# Designing a minibinder for a RimI-like acetylase

The target is the ribosomal protein S18 acetylase RimI-like enzyme from Actinomycetes.

Target sequence: MSSRVTPATGGGSHPAFTIREAREDDWARIWPIVHDVVTARDTFTYDPAMSEDDARRMWLLPAPARVVVAADGDLVLGTANMYANRPGPGDHIASGSLMVAGQTRGLGVGRALVTDMIAWARREGFAAIQFNAVADSNRSAIHLYESLGFVTLGIAPGAFRHPTEGNVGLRIMWLGL

Starting binder: GMTVDQALKMADAAFIMSRSYLRQAENTPGSDSITRNGYYAQARFQFERAMEWLMEAFKQFRRDLREGRVR

All structures and binding effects described here are computed predictions, and none was measured experimentally.

## The amino terminus and the two helices

As a variant of the running best, initially the starting binder, the mutant changing methionine 2 to phenylalanine is predicted to bind about equally well. Either side chain, in the binder's opening loop, rests against target Pro64, while binder Gln6 loses its hydrogen bond to the backbone of target Ala63. The ring brings no evident benefit and is not kept.

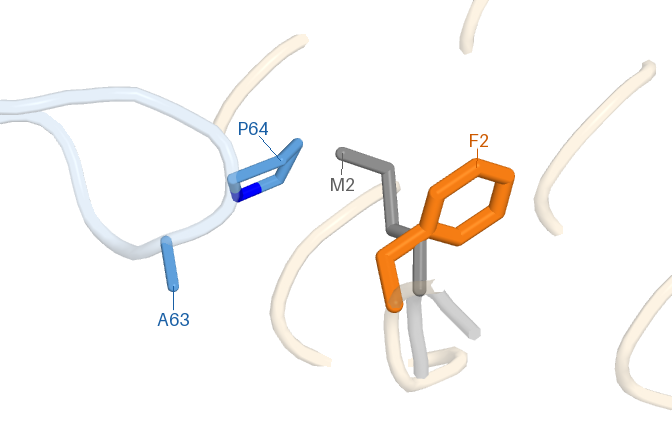
Methionine 2 to phenylalanine, with the old side chain in gray, the new one in orange and target Ala63 and Pro64 in blue. Each close-up shows one of several predicted models, with close polar atoms joined by dashes; the discussion ignores those that don't recur across predictions.

Swapping serine 20 to phenylalanine and glutamate 56 to leucine may render the binder less potent than the running best. In helix 1, Phe20 trades a hydrogen bond to the backbone of target Asp47 for contact with target Phe44, and binder Tyr21 loses hold of target Thr45. In helix 2, Leu56 only grazes target Pro87, against which the glutamate lay. The bulky ring may displace its neighbors, but neither swap is tested alone, and both are dropped.

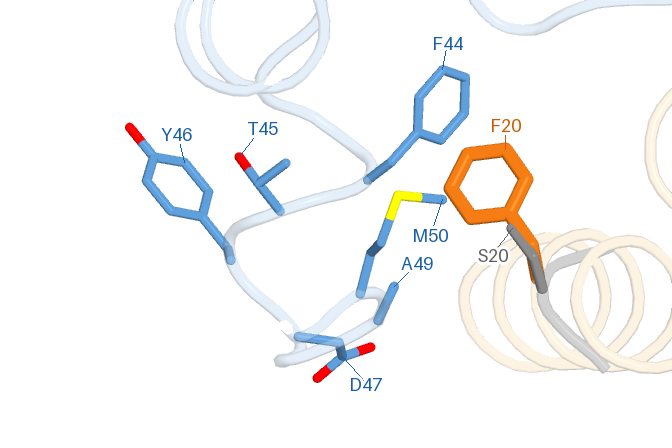
Serine 20 to phenylalanine, beside target Phe44, Thr45, Tyr46 and Asp47.

Changing arginine 49 to leucine, in helix 2, makes predicted binding essentially no different. Leucine still leans on target Arg86 but cannot form the arginine's hydrogen bond to the backbone of target Asn85. That bond appears dispensable, and the running best stands.

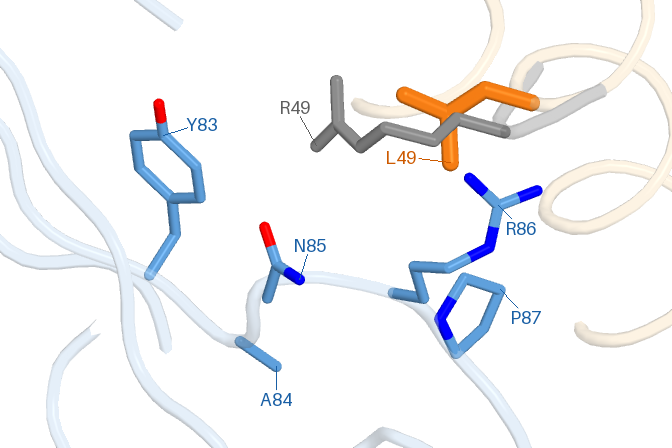
Arginine 49 to leucine, near target Asn85, Arg86 and Pro87.

## Helix 1 and accompanying positions in helix 2

Consider arginine 19 to alanine. Relative to the running best, computed affinity is neither appreciably raised nor lowered. This helix 1 arginine lies close to the like charge of target Arg57, whereas alanine makes no lasting contact. Removing the possible repulsion gains nothing evident, so Arg19 stays.

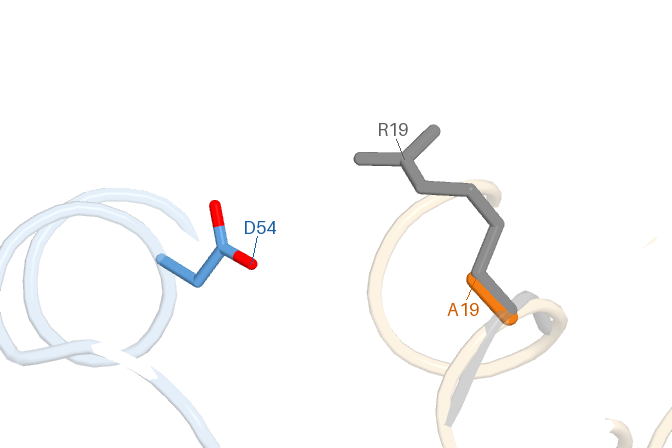
Arginine 19 to alanine, shown with target Asp54.

Should the binder carry lysine 9 to leucine and glutamine 42 to valine, its affinity is expected to fall. Leu9, in helix 1, meets target Pro62 as the lysine does. Val42, in helix 2, loses the glutamine's marginal contact with target Leu170. Such small differences do not explain the decline, and the pair is discarded.

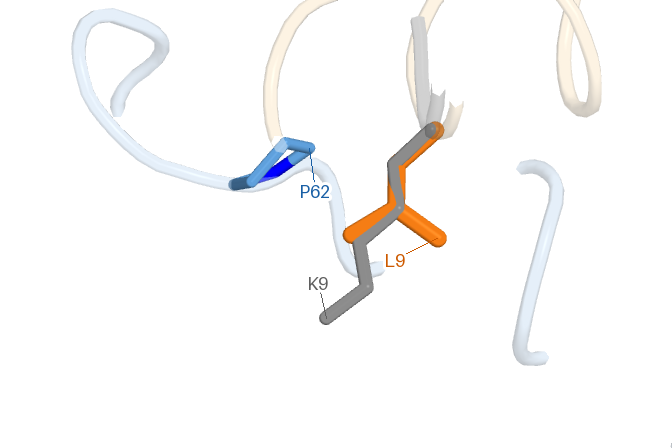
Lysine 9 to leucine, next to target Pro62.

Following the swaps of tyrosine 21 to serine and arginine 49 to glutamine, modelled binding is largely unaltered. The short serine, in helix 1, gives up both packing and hydrogen bonding with target Thr45, while Gln49 keeps the bond to the backbone of target Asn85. Binder Tyr39 and Gln42 now engage target Thr45, perhaps compensating. Neither swap is retained.

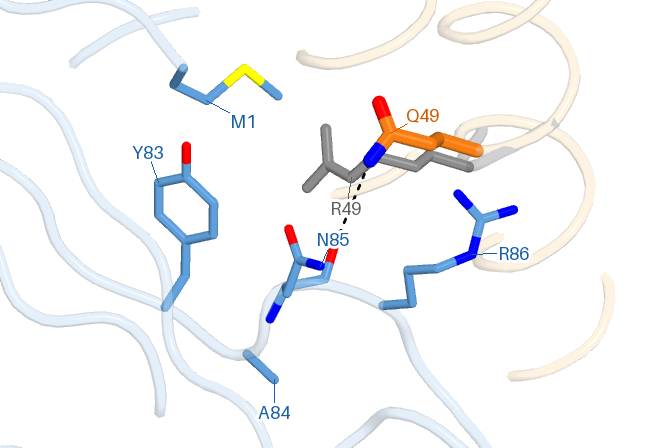
Arginine 49 to glutamine, near target Tyr83, Asn85 and Arg86.

Compared with the running best, the mutant combining methionine 10 to tyrosine and aspartate 12 to tryptophan is predicted to be a far weaker binder. Both sit in helix 1. Tyr10 gains hydrogen bonds to the backbone of target Pro62 and Ala65 but loses the methionine's contact with target Tyr83. Trp12 lies against target Arg57, where aspartate forms a salt bridge. The lost charge pair or crowding by the rings could be responsible, and both swaps are rejected.

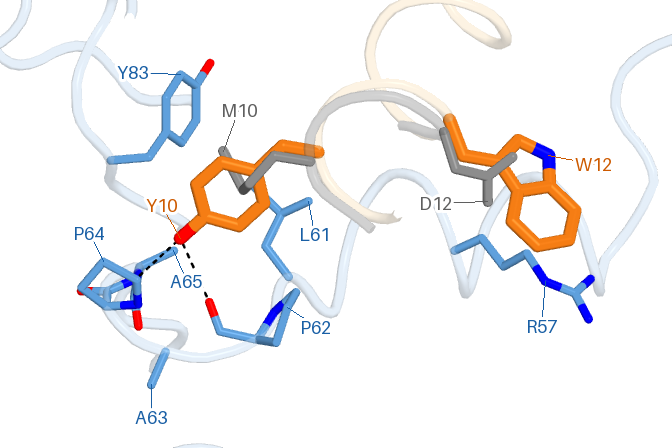
Methionine 10 to tyrosine and aspartate 12 to tryptophan, with target Arg57, Leu61 through Ala65, and Tyr83.

Swapping tyrosine 21 to glutamate may render the binder more potent than the running best. Glutamate preserves the packing and hydrogen bond with target Thr45 and adds contact with target Tyr46, which binder Ser20 and Gln24 now also meet. A side chain slimmer than tyrosine, yet longer than serine, plausibly lets helix 1 settle against this target loop. The mutant becomes the running best.

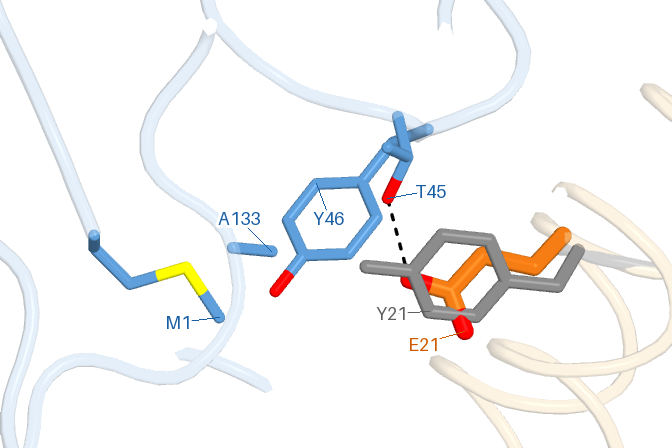
Tyrosine 21 to glutamate, beside target Thr45 and Tyr46.

## Helix 2 beside target Arg86 and Pro87

Changing glutamate 48 to serine leaves predicted binding about the same. A salt bridge with target Arg86 becomes a hydrogen bond to the same residue. A neutral polar group may suffice because binder Glu52 still supplies a countercharge. Glu48 remains in the running best.

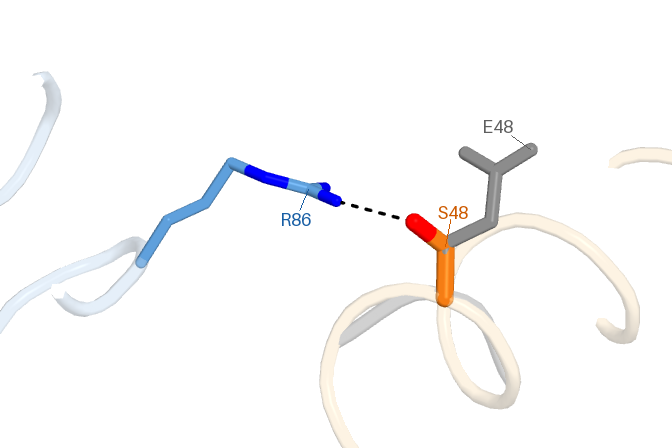
Glutamate 48 to serine, facing target Arg86.

Consider tryptophan 53 to tyrosine. Expected affinity stays near that of the running best. Both rings lie against target Pro87, a common pairing for proline, although binder Glu56 loses contact with that residue. The smaller ring seems adequate but offers no advantage, and Trp53 stays.

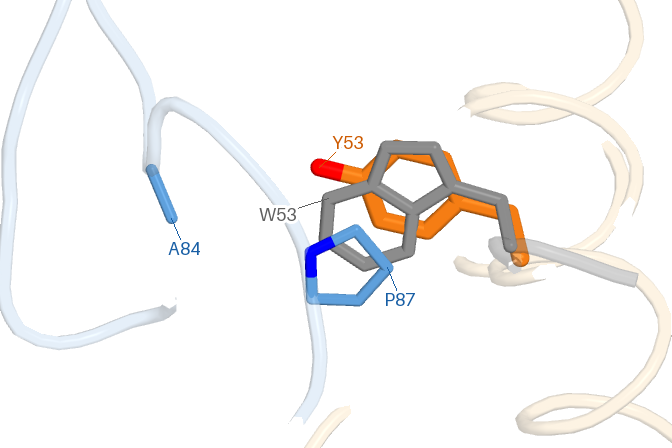
Tryptophan 53 to tyrosine, with target Ala84 and Pro87.

## Around the turn between the helices

Should the binder carry glutamine 24 to valine and asparagine 27 to lysine, its predicted affinity rises. Late in helix 1, Val24 retains the glutamine's packing against target Tyr46 and Asp47 but loses its hydrogen bond to the Tyr46 backbone. Whereas Asn27 only brushes target Arg161, Lys27 forms a salt bridge with target Asp47. The new charge pair is a plausible cause, though its effect cannot be separated from the valine's. Both swaps enter the running best.

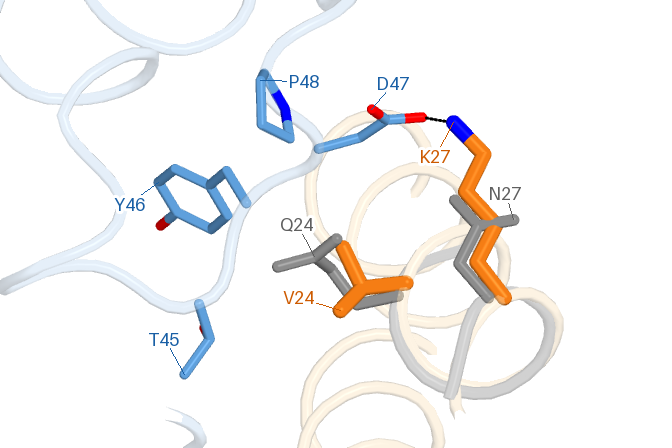
Glutamine 24 to valine and asparagine 27 to lysine, beside target Tyr46 and Asp47.

Following the swap of threonine 35 to alanine, early in helix 2, computed binding is enhanced. Threonine hydrogen-bonds to target Asn167 and the backbone of target Gly158, and presses against target Phe160 and Arg161. Alanine keeps only the Arg161 contact, so the contacts do not account for the gain. Its small size or its preference for helices may help. Ala35 is carried forward.

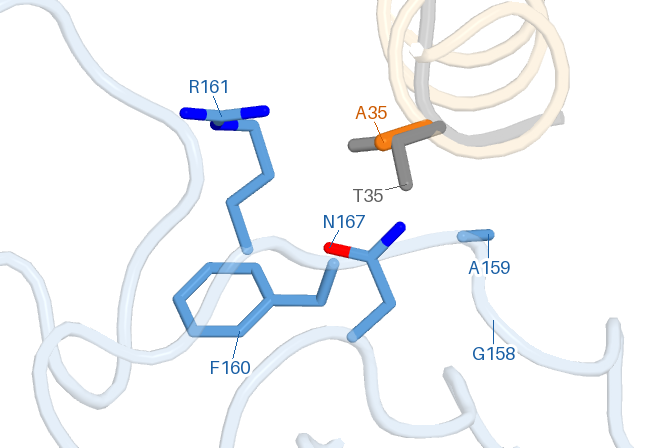
Threonine 35 to alanine, near target Gly158, Phe160, Arg161 and Asn167.

As a variant of the running best, the mutant changing tyrosine 39 to tryptophan is expected to bind far more weakly. From helix 2, the tyrosine spans two target loops, touching Thr45, Phe160 and Arg161 and hydrogen-bonding to the Arg161 backbone. Tryptophan keeps only the Thr45 and Phe160 contacts, and binder Ser20 and Glu21 lose their packing on target Tyr46. The larger ring, lacking a hydroxyl, probably disturbs the fit of both helices. Tyr39 is retained.

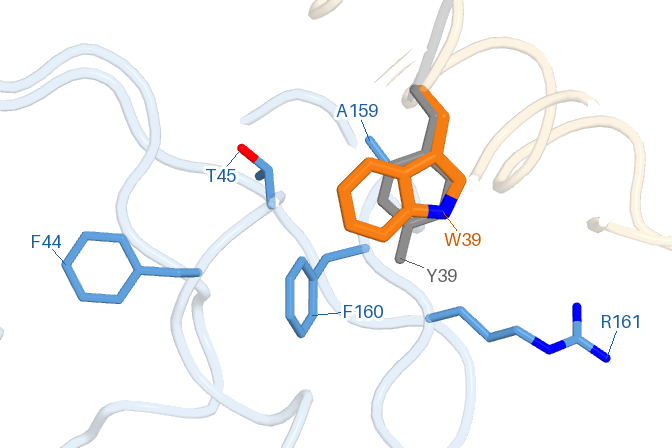
Tyrosine 39 to tryptophan, among target Thr45, Phe160 and Arg161.

## Helix 2 opposite the target's arginines

Swapping glutamate 52 to lysine may render the binder much less potent than the running best. Contact with target Pro87 survives, but the salt bridge to target Arg86 gives way to neighboring positive charges. Lost attraction and new repulsion are the likely explanation, and the swap is dropped.

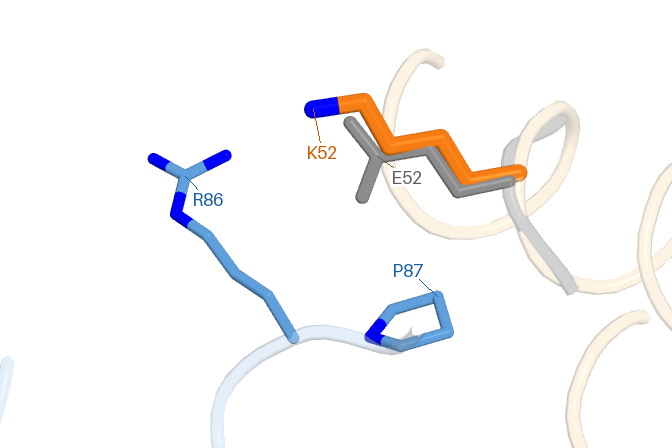
Glutamate 52 to lysine, with target Arg86 and Pro87.

Changing alanine 35 to arginine makes predicted binding far weaker. The arginine still touches target Arg161 but brings a like charge beside it. Binder Tyr39 loses contact with target Phe160, and binder Ser20 and Val24 with target Tyr46. Charge and bulk may both contribute, consistent with alanine also outperforming threonine here. Ala35 stays.

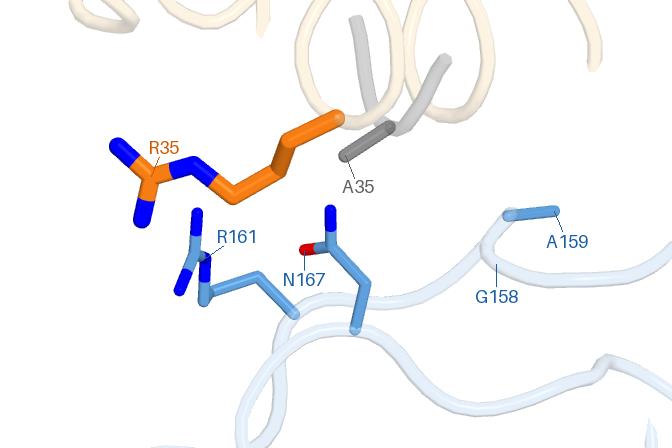
Alanine 35 to arginine, near target Gly158, Arg161 and Asn167.

## The complex and the target's preferences

The best design overall combines tyrosine 21 to glutamate, glutamine 24 to valine, asparagine 27 to lysine and threonine 35 to alanine. It is predicted to bind far better than the starting binder, and its interface is modelled with confidence.

Final binder: GMTVDQALKMADAAFIMSRSELRVAEKTPGSDSIARNGYYAQARFQFERAMEWLMEAFKQFRRDLREGRVR

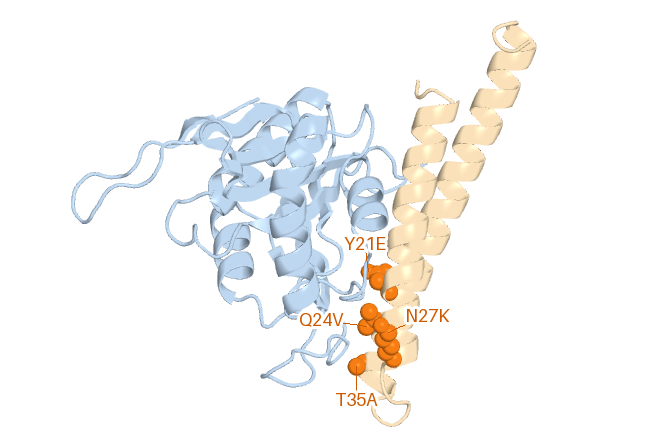
The final complex, with the target in pale blue, the binder in pale orange and the side chains that differ from the start as orange spheres.

The predictions favor a close fit between helix 1 and the target loop from Thr45 to Asp47. On the binder, this means a slender hydrogen-bonding glutamate at 21, with valine at 24 and lysine at 27 as a pair. Helix 2 does best with a small, uncharged alanine at 35 beside target Arg161, a tyrosine at 39 bridging the two target loops, and an acidic residue at 52 facing target Arg86. Binder positions 2, 19, 48, 49 and 53 tolerate the alternatives tried.

The predictions most clearly disfavor positive charge at binder positions 35 and 52, and tryptophan at 39. Evidence from paired swaps, which is less specific, supports keeping Lys9, Met10, Asp12, Ser20, Gln42 and Glu56 rather than introducing aromatic or greasier replacements. Against this target, suitable size and complementary charge appear to matter more than additional hydrogen bonds.